The target is the bacterial transposon-encoded protein TnpW.

Target sequence: MHEEKVTLKLDRYECGIIFHSLKDKRNQLLETNQDTELVEDVLMKVIEGMEQLPEKERKGRWHREER

Starting antibody Fv, numbered sequentially along each chain: VH: EVQLVESGGGLVQPGGSLRLSCAASGFTFSYSAMNWVRQAPGKGLEWVGEIRSRSDDYTTHYAESVKGRFTISRDDSKNSLYLQMNSLKTEDTAVYYCARGRKFNGRTAGGQGGGPPWGQGTTVTVSS VL: DIVMTQTPLSLSVTPGQPASISCKSSQSLKPRMDFIFLNWVLQKPGQSPQRLIYEGSNRDSGVPDRFSGSGSGTDFTLKISRVEAEDVGVYYCMQDNKGSTFGQGTKLEIK

Backbone model:
Amino acid sequence: MHEEKVTLKLDRYECGIIFHSLKDKRNQLLETNQDTELVEDVLMKVIEGMEQLPEKERKGRWHREER
Amino acid sequence: EVQLVESGGGLVQPGGSLRLSCAASGFTFSYSAMNWVRQAPGKGLEWVGEIRSRSDDYTTHYAESVKGRFTISRDDSKNSLYLQMNSLKTEDTAVYYCARGRKFNGRTAGGQGGGPPWGQGTTVTVSS
Amino acid sequence: DIVMTQTPLSLSVTPGQPASISCKSSQSLKPRMDFIFLNWVLQKPGQSPQRLIYEGSNRDSGVPDRFSGSGSGTDFTLKISRVEAEDVGVYYCMQDNKGSTFGQGTKLEIK
């Protein structure tokens, strides 16, 4: 079966918004005893995407005072 | 309710082949990653491999101990997971379980405890 | 493969007393996001395995609150605050970051 895919260019902050929104939705589904597999699949894609960012650039954006 | 039923186990000689099946029901099979896990007699659990969902292009990953000899496949139209085992060794003797779940394991459909459902297992014995 | 190392491998506990199981992974199970790829699984005698804890510290539905998971990175702990007879079985930690791997298992028995 052929599946069409879309490609998005997102920075770490946009990925963070998506991650937290999907994690909130996953938790709502758990509270209402609904299937979470599809939402968790998308969450994993966001986690994997973030792991591919260069380590050096990450340090430049995570300045101590901003935490 | 989620159910997983493994079948196809049996006695086979070293160097032989065997194909295991897992019949799934009670959830949308095409959305789920699926796993094979085995347990040798008197030993602990050993992950065998995974096959990801249709949205992840059915990507597979295998434990080093079975890589190159075992192949995981699925047929979403039949709600079925398969394990093709080739070049079997005596150390492959085990009970084989199928298990549902993406790697970070949310709750299953219906909200029942216990995480990814596990079947009852099917026994593979590799012996001369 | 990520190696998971459990200690102890066997534990004999008087009912009502606490138990603690350690699990160490050969690689970090904490990605950049707020998530942990560590689970705890119990196999009771004569039964199929069942998950108790996911994402390091979250109890699955129906798991008593005497079970708690903690830890981060590479070091994880499962604690049972008061062991009961029904807790007998083999406990495994399991990572689900890169494939899956189980620890060796910790057999819990009642004295």
């Amino acid at each position: 079966m052929h599946e069409e895919k879309v490609t998005l260019k997102l920075d770490r902050y946009e990925c963070g918004i998506i991650f937290h929104s999907l994690k909130d939705k996953r938790n709502q589904l758990l509270e209402t005893n609904q299937d979470t597999e599809l939402v968790e699949d998308v969450l994993m894609k966001v986690i994997e995407g973030m792991e591919q960012l260069p380590e050096k650039e990450r340090k430049g954006r995570w300045h101590r005072e901003e935490r | 309710e989620v159910q997983l039923v493994e079948s196809g186990g049996g006695l086979v000689q070293p160097g032989g082949s065997l194909r295991l099946s897992c019949a799934a029901s009670g959830f949308t099979f095409s959305y789920s990653a699926m796993n094979w896990v085995r347990q040798a007699p008197g030993k602990g659990l050993e992950w065998v491999g995974e096959i990801r969902s249709r949205s992840d292009d059915y990507t597979t990953h295998y434990a080093e101990s079975v890589k190159g000899r075992f192949t995981i496949s699925r047929d979403d139209s039949k709600n079925s997971l398969y394990l093709q085992m080739n070049s079997l060794k005596t150390e492959d003797t085990a009970v084989y379980y199928c298990a549902r779940g993406r790697k970070f394991n949310g709750r299953t459909a219906g909200g029942q405890g216990g995480g990814p459902p596990w079947g009852q297992g099917t026994t593979v014995t590799v012996s001369s | 493969d990520i190696v998971m190392t459990q200690t102890p491998l066997s534990l004999s506990v008087t009912p009502g007393q606490p138990a603690s199981i350690s699990c160490k992974s050969s690689q970090s199970l904490k990605p950049r996001m707020d998530f942990i790829f560590l689970n705890w699984v119990l196999q009771k005698p004569g039964q199929s395995p069942q998950r108790l804890i996911y994402e390091g510290s979250n109890r699955d539905s129906g798991v008593p609150d005497r079970f708690s998971g903690s830890g981060s990175g590479t070091d994880f702990t499962l604690k049972i605050s008061r062991v009961e007879a029904e807790d007998v079985g083999v406990y495994y930690c399991m990572q689900d970051n890169k494939g899956s791997t189980f620890g060796q298992g910790t057999k819990l028995e009642i004295k």

All structures and binding effects described here are computed predictions rather than measurements.

The first candidate combines VH S53K and VL R32F. VH S53 only grazes target D41, whereas VL R32, in CDR-L1, hydrogen-bonds with target M50, E51 and L53 and forms a salt bridge with E55. Predicted affinity falls relative to the starting design. No reliable pose emerges, so the cause is uncertain, although phenylalanine cannot supply the polar side-chain bonds of arginine.

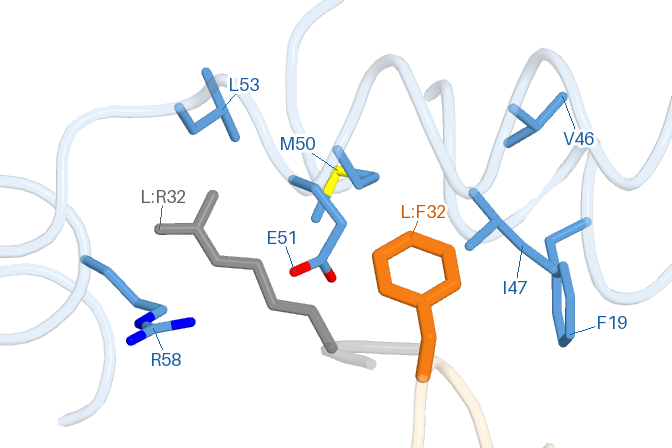
VL R32F, overlaid on the earlier pose near target M50, E51 and L53, with the old side chain gray, the new one orange and target residues blue. Here and below, any dashes link polar atoms that lie close in one sampled model; the text goes by what most predictions agree on, which may be fewer bonds.

VH G110Q replaces a CDR-H3 glycine that makes marginal contact with target N33. Predicted binding is essentially unchanged, and the starting design is retained. The glutamine finds no lasting partner, suggesting that this position is peripheral.

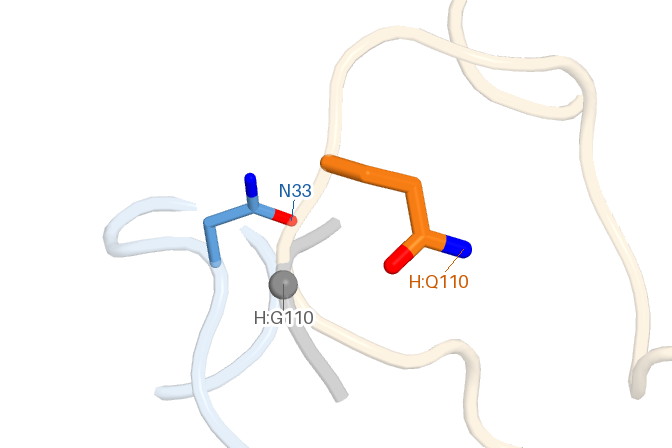
VH G110Q beside target N33.

The next candidate carries VL P31E and VL R32M. The proline rests against target I47 and E51, next to the arginine that bonds to the target backbone at M50 and L53. The pair is predicted to bind worse and is dropped. Without a dependable pose, the loss cannot be traced to particular contacts or to either substitution.

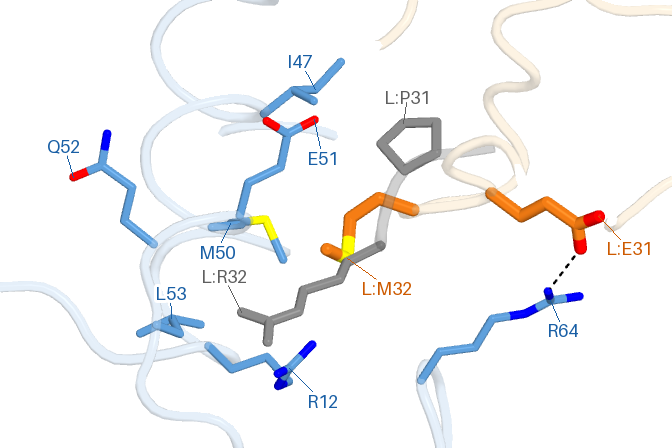
VL P31E and R32M near target I47, M50, E51 and L53.

VH R100T and VL F35P alter residues that lie against target E37 and I47, respectively. This candidate scores far below the starting design. Its placement on the target is unresolved. Proline may remove a hydrophobic contact and distort CDR-L1, but the loss of the arginine could matter as well.

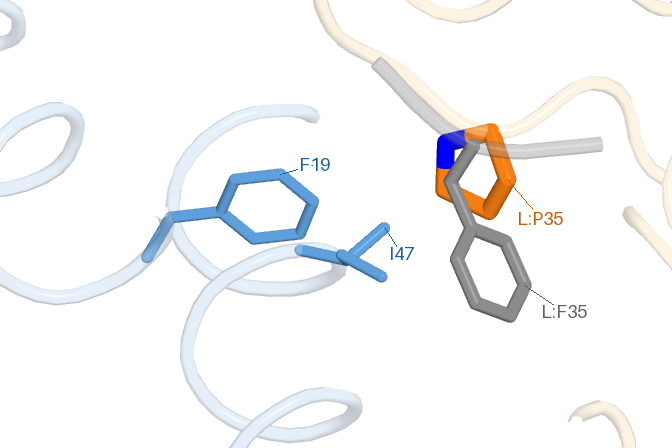
VL F35P with target F19 and I47.

VH D56F changes a CDR-H2 aspartate that forms a salt bridge with target K45 while sitting close to the like-charged D41. Predicted affinity rises, making this the best design so far. The phenylalanine lies across target D41, M44, K45 and E48, along one face of a helix. Elsewhere, VH F27 meets target E37 and VH T28 hydrogen-bonds to target D35, while salt bridges from VH R102 to target E48 and from VL R32 to target E55 disappear. Broader packing and relief of charge repulsion probably outweigh the lost ion pairs.

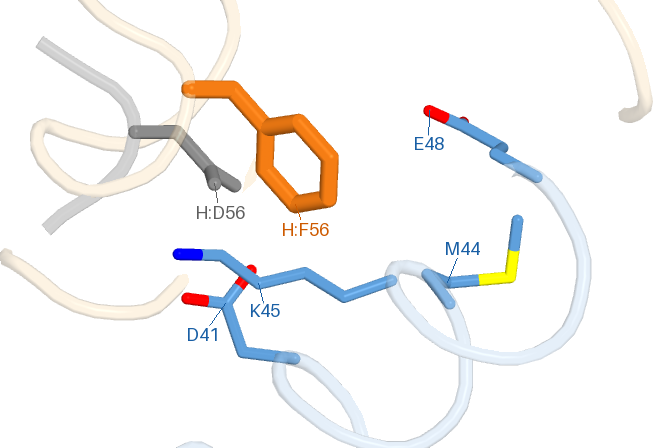
VH D56F with target D41, M44, K45 and E48.

On this background, VH Y31S shortens a CDR-H1 side chain that touches target E37 and L38. The candidate scores about level with the best design so far and is not kept. Serine reaches both residues, so the ring appears dispensable, although VH F56 loses contact with target E48.

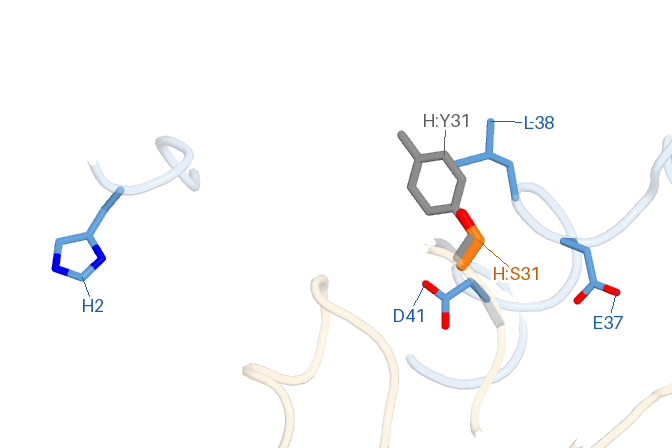
VH Y31S near target E37, L38 and D41.

VH S55N replaces a serine that hydrogen-bonds to target D41 and, through its backbone, to target K5 and K45. Predicted affinity holds steady, and serine stays. Asparagine preserves the bonds to target D41 and K45 but not K5. Gains elsewhere, including a backbone bond from VH F104 to target E40, may offset that loss and the lost contact between VH F56 and target D41.

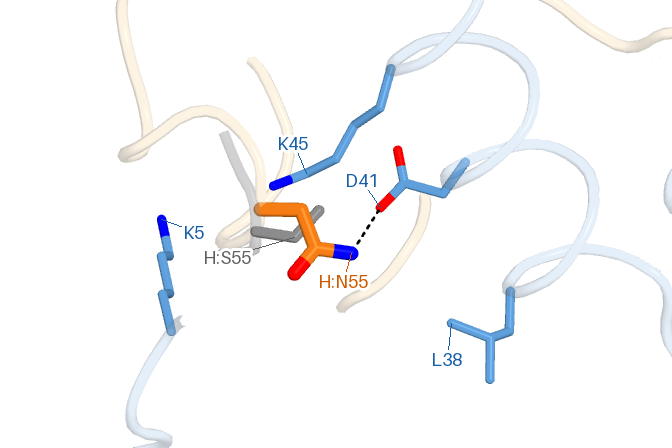
VH S55N among target K5, D41 and K45.

VH T28K is paired with VL R32N. The threonine hydrogen-bonds to target D35 and touches E37, while the arginine bonds to the target backbone at M50, L53 and P54 and also engages E51. Together they are expected to reduce affinity and are discarded. Lysine forms a salt bridge with target D35, but asparagine reaches only target M50, and VH F27 leaves target E37. The diminished network around VL position 32 is a plausible cause, though neither substitution is tested alone.

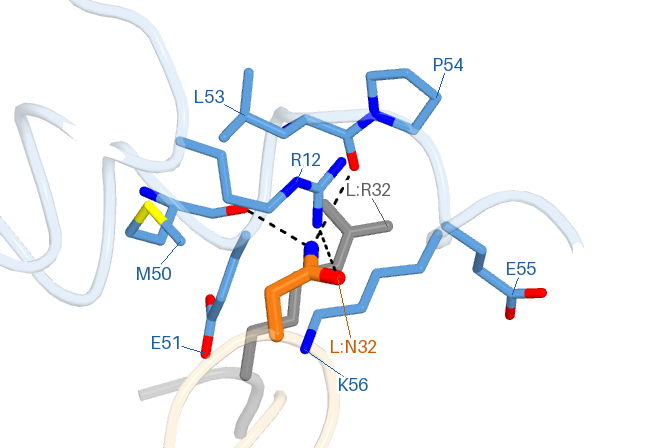
VL R32N near target M50, E51, L53 and P54.

VL F35Y adds a hydroxyl to the CDR-L1 ring that contacts target I47. Predicted binding is much the same, so phenylalanine remains. Tyrosine keeps that contact and adds target F19, while target D35 trades its bonds with VH T28 for a salt bridge with VH R100. Either aromatic ring seems to suit this hydrophobic patch.

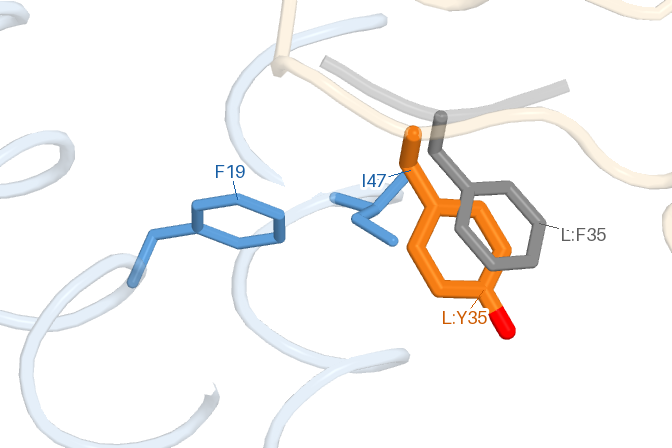
VL F35Y beside target F19 and I47.

VH Y31K puts a positive charge in place of the tyrosine lying against target E37 and L38. There is no appreciable shift in predicted affinity, and the substitution is set aside. Lysine touches only target L38 and forms no salt bridge with the nearby acids, which may explain why its charge adds nothing.

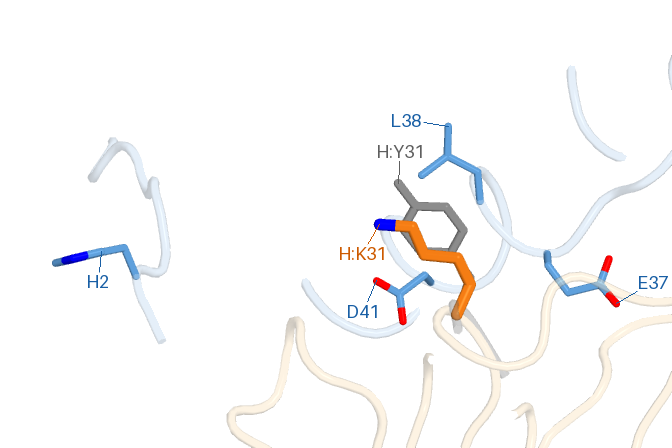
VH Y31K with target E37, L38 and D41.

VL M33I exchanges a methionine nestled among target F19, I47 and M50. The candidate is predicted to bind about as well as the best design so far and is not adopted. Isoleucine retains target F19 and M50, apparently enough hydrophobic contact. Nearby, VL D34 loses its salt bridge with target K23 as VL R32 regains one with target E55.

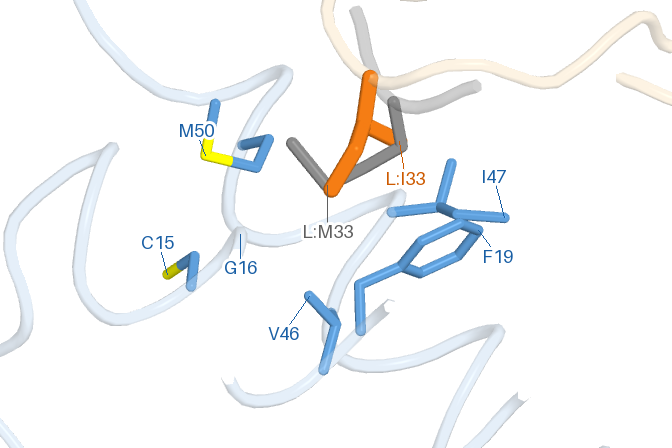
VL M33I among target F19, I47 and M50.

VH S53F and VH F104I come together. The serine now hydrogen-bonds to target D41, and the CDR-H3 phenylalanine contacts target R26, E40 and L43. Predicted affinity falls sharply, and neither is kept. VH F53 touches target D41 without a hydrogen bond, VH I104 retains only target E40, and VH F27 and T28 lose contacts with target E37 and D35. Both the missing polar bond and the reduced packing could contribute.

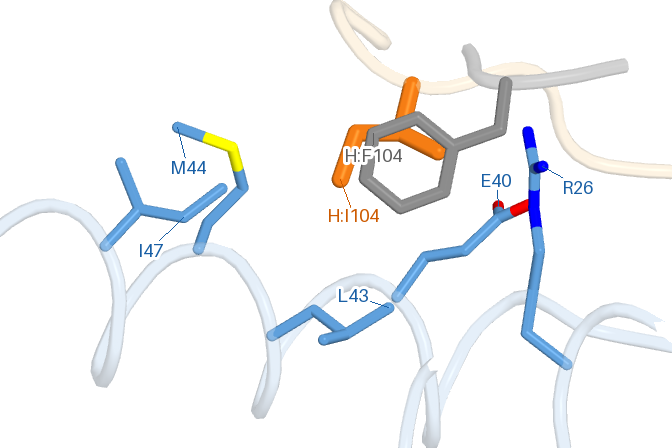
VH F104I near target R26, E40 and L43.

Another candidate joins VH N105A with VL D96A. The CDR-H3 asparagine leans on target L30, while the CDR-L3 aspartate has no persistent target contact. Predicted binding is improved, and both substitutions enter the best design so far. The backbones of VH A105 and G106 now hydrogen-bond to target E40, VH R107 bonds to the backbone of target L30, and VH K103 meets target M44, although VH F27 and T28 lose contacts. A smaller side chain may let CDR-H3 settle against the target, but an indirect effect of VL D96A cannot be excluded.

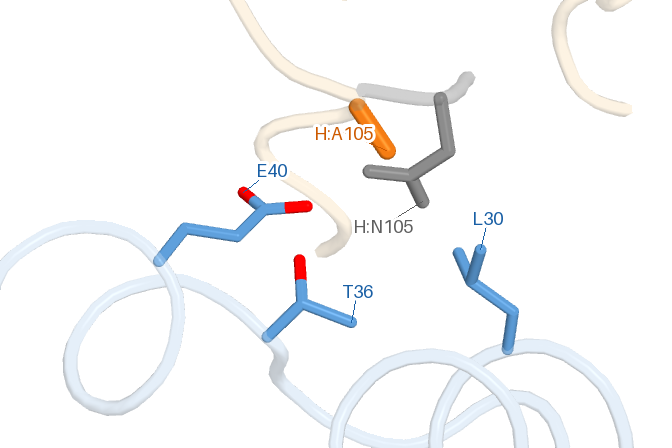
VH N105A with target L30, T36 and E40.

VH A109K and VL E55D change an alanine whose backbone bonds to target D35 and a CDR-L2 glutamate paired with target R26. The candidate scores far below the best design so far and is rejected. Both interactions survive, and lysine adds packing against target D35. Contacts from VH Y31, VH R107 and VL R32 to target E37, T36 and E51, respectively, are lost, but they do not clearly explain so large a drop.

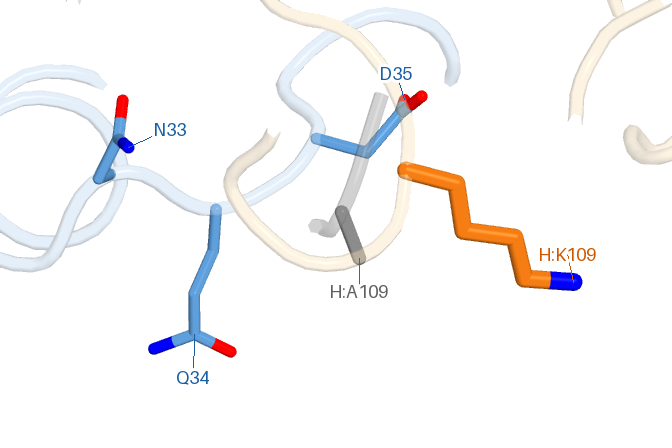
VH A109K beside target N33, Q34 and D35.

VL G56V adds a branched side chain at a CDR-L2 position with no stable target contact. Predicted binding is reduced, leaving the best design so far unchanged. Valine also stays clear of the target, yet hydrogen bonds from VH A105 to target E40 and from VH R107 to target L30 vanish as some new packing appears. This suggests an indirect effect on CDR-H3.

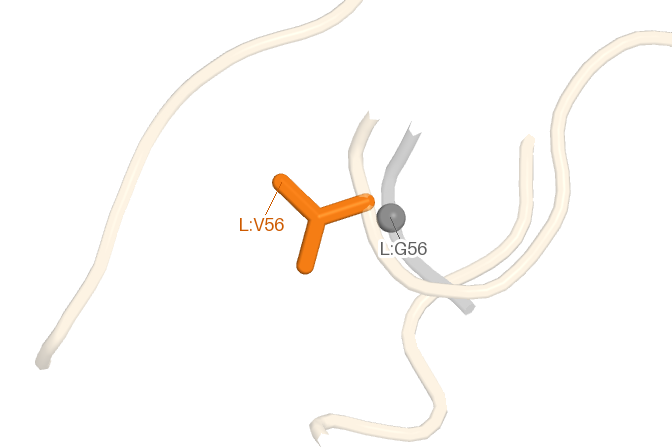
VL G56V, with no target residue close enough to be drawn.

VH R102F is combined with VL G56V. In the best design so far, neither the CDR-H3 arginine nor the glycine touches the target consistently. This candidate is predicted to bind better, and both substitutions are kept. Neither new side chain makes a lasting target contact, but VH F104 reaches target I47 and VH F27 returns to target E37, while VH S55 loses its backbone bond to target K45. Because VL G56V alone is unfavorable, the gain appears to depend on VH R102F, which may reshape CDR-H3 by itself or in concert with the valine.

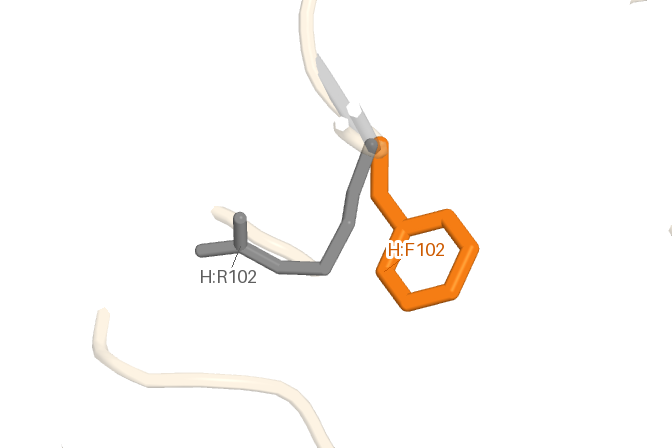
VH R102F, with no target residue near enough to appear.

This last candidate is the best overall. It carries VH D56F, R102F and N105A with VL G56V and D96A, has a confidently modelled interface, and is predicted to bind far better than the starting design.

Final sequence: VH: EVQLVESGGGLVQPGGSLRLSCAASGFTFSYSAMNWVRQAPGKGLEWVGEIRSRSFDYTTHYAESVKGRFTISRDDSKNSLYLQMNSLKTEDTAVYYCARGFKFAGRTAGGQGGGPPWGQGTTVTVSS VL: DIVMTQTPLSLSVTPGQPASISCKSSQSLKPRMDFIFLNWVLQKPGQSPQRLIYEVSNRDSGVPDRFSGSGSGTDFTLKISRVEAEDVGVYYCMQANKGSTFGQGTKLEIK

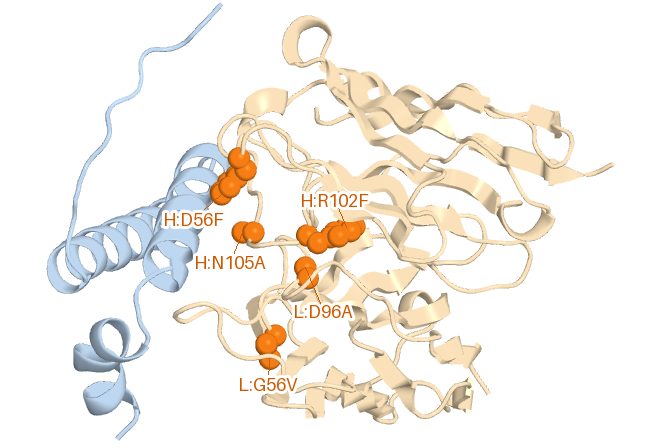
The final complex, with the target pale blue, the binder pale orange and side chains that differ from the start as orange spheres.

The predictions favor a binder that covers the hydrophobic helical surface of TnpW and pairs with the charges around it. VH F56 supplies an aromatic ring over target M44, K45 and E48, and VH F104 supplies another over target L43, M44 and I47. The patch formed by target F19, I47 and M50 accepts methionine or isoleucine at VL 33 and phenylalanine or tyrosine at VL 35. Small polar residues at VH 53 and 55 hydrogen-bond to target D41. With alanine at VH 105, the CDR-H3 backbone engages target E40, while VH R107 holds target L30, N33 and T36. Salt bridges link VH R52 and R100 to target E48 and E37, VL R32 to target E48 and E51, and VL D34 and E55 to target K23 and R26.

VH 31 and 110 tolerate the substitutions tried, whereas VH 102 and VL 56 appear to matter even without direct contact. The predictions disfavor aspartate at VH 56, beside target D41, and VL G56V without VH R102F. On the less specific evidence of paired substitutions, they also argue against replacing VL R32 and against combining VH R100T with VL F35P, VH S53F with VH F104I, or VH A109K with VL E55D.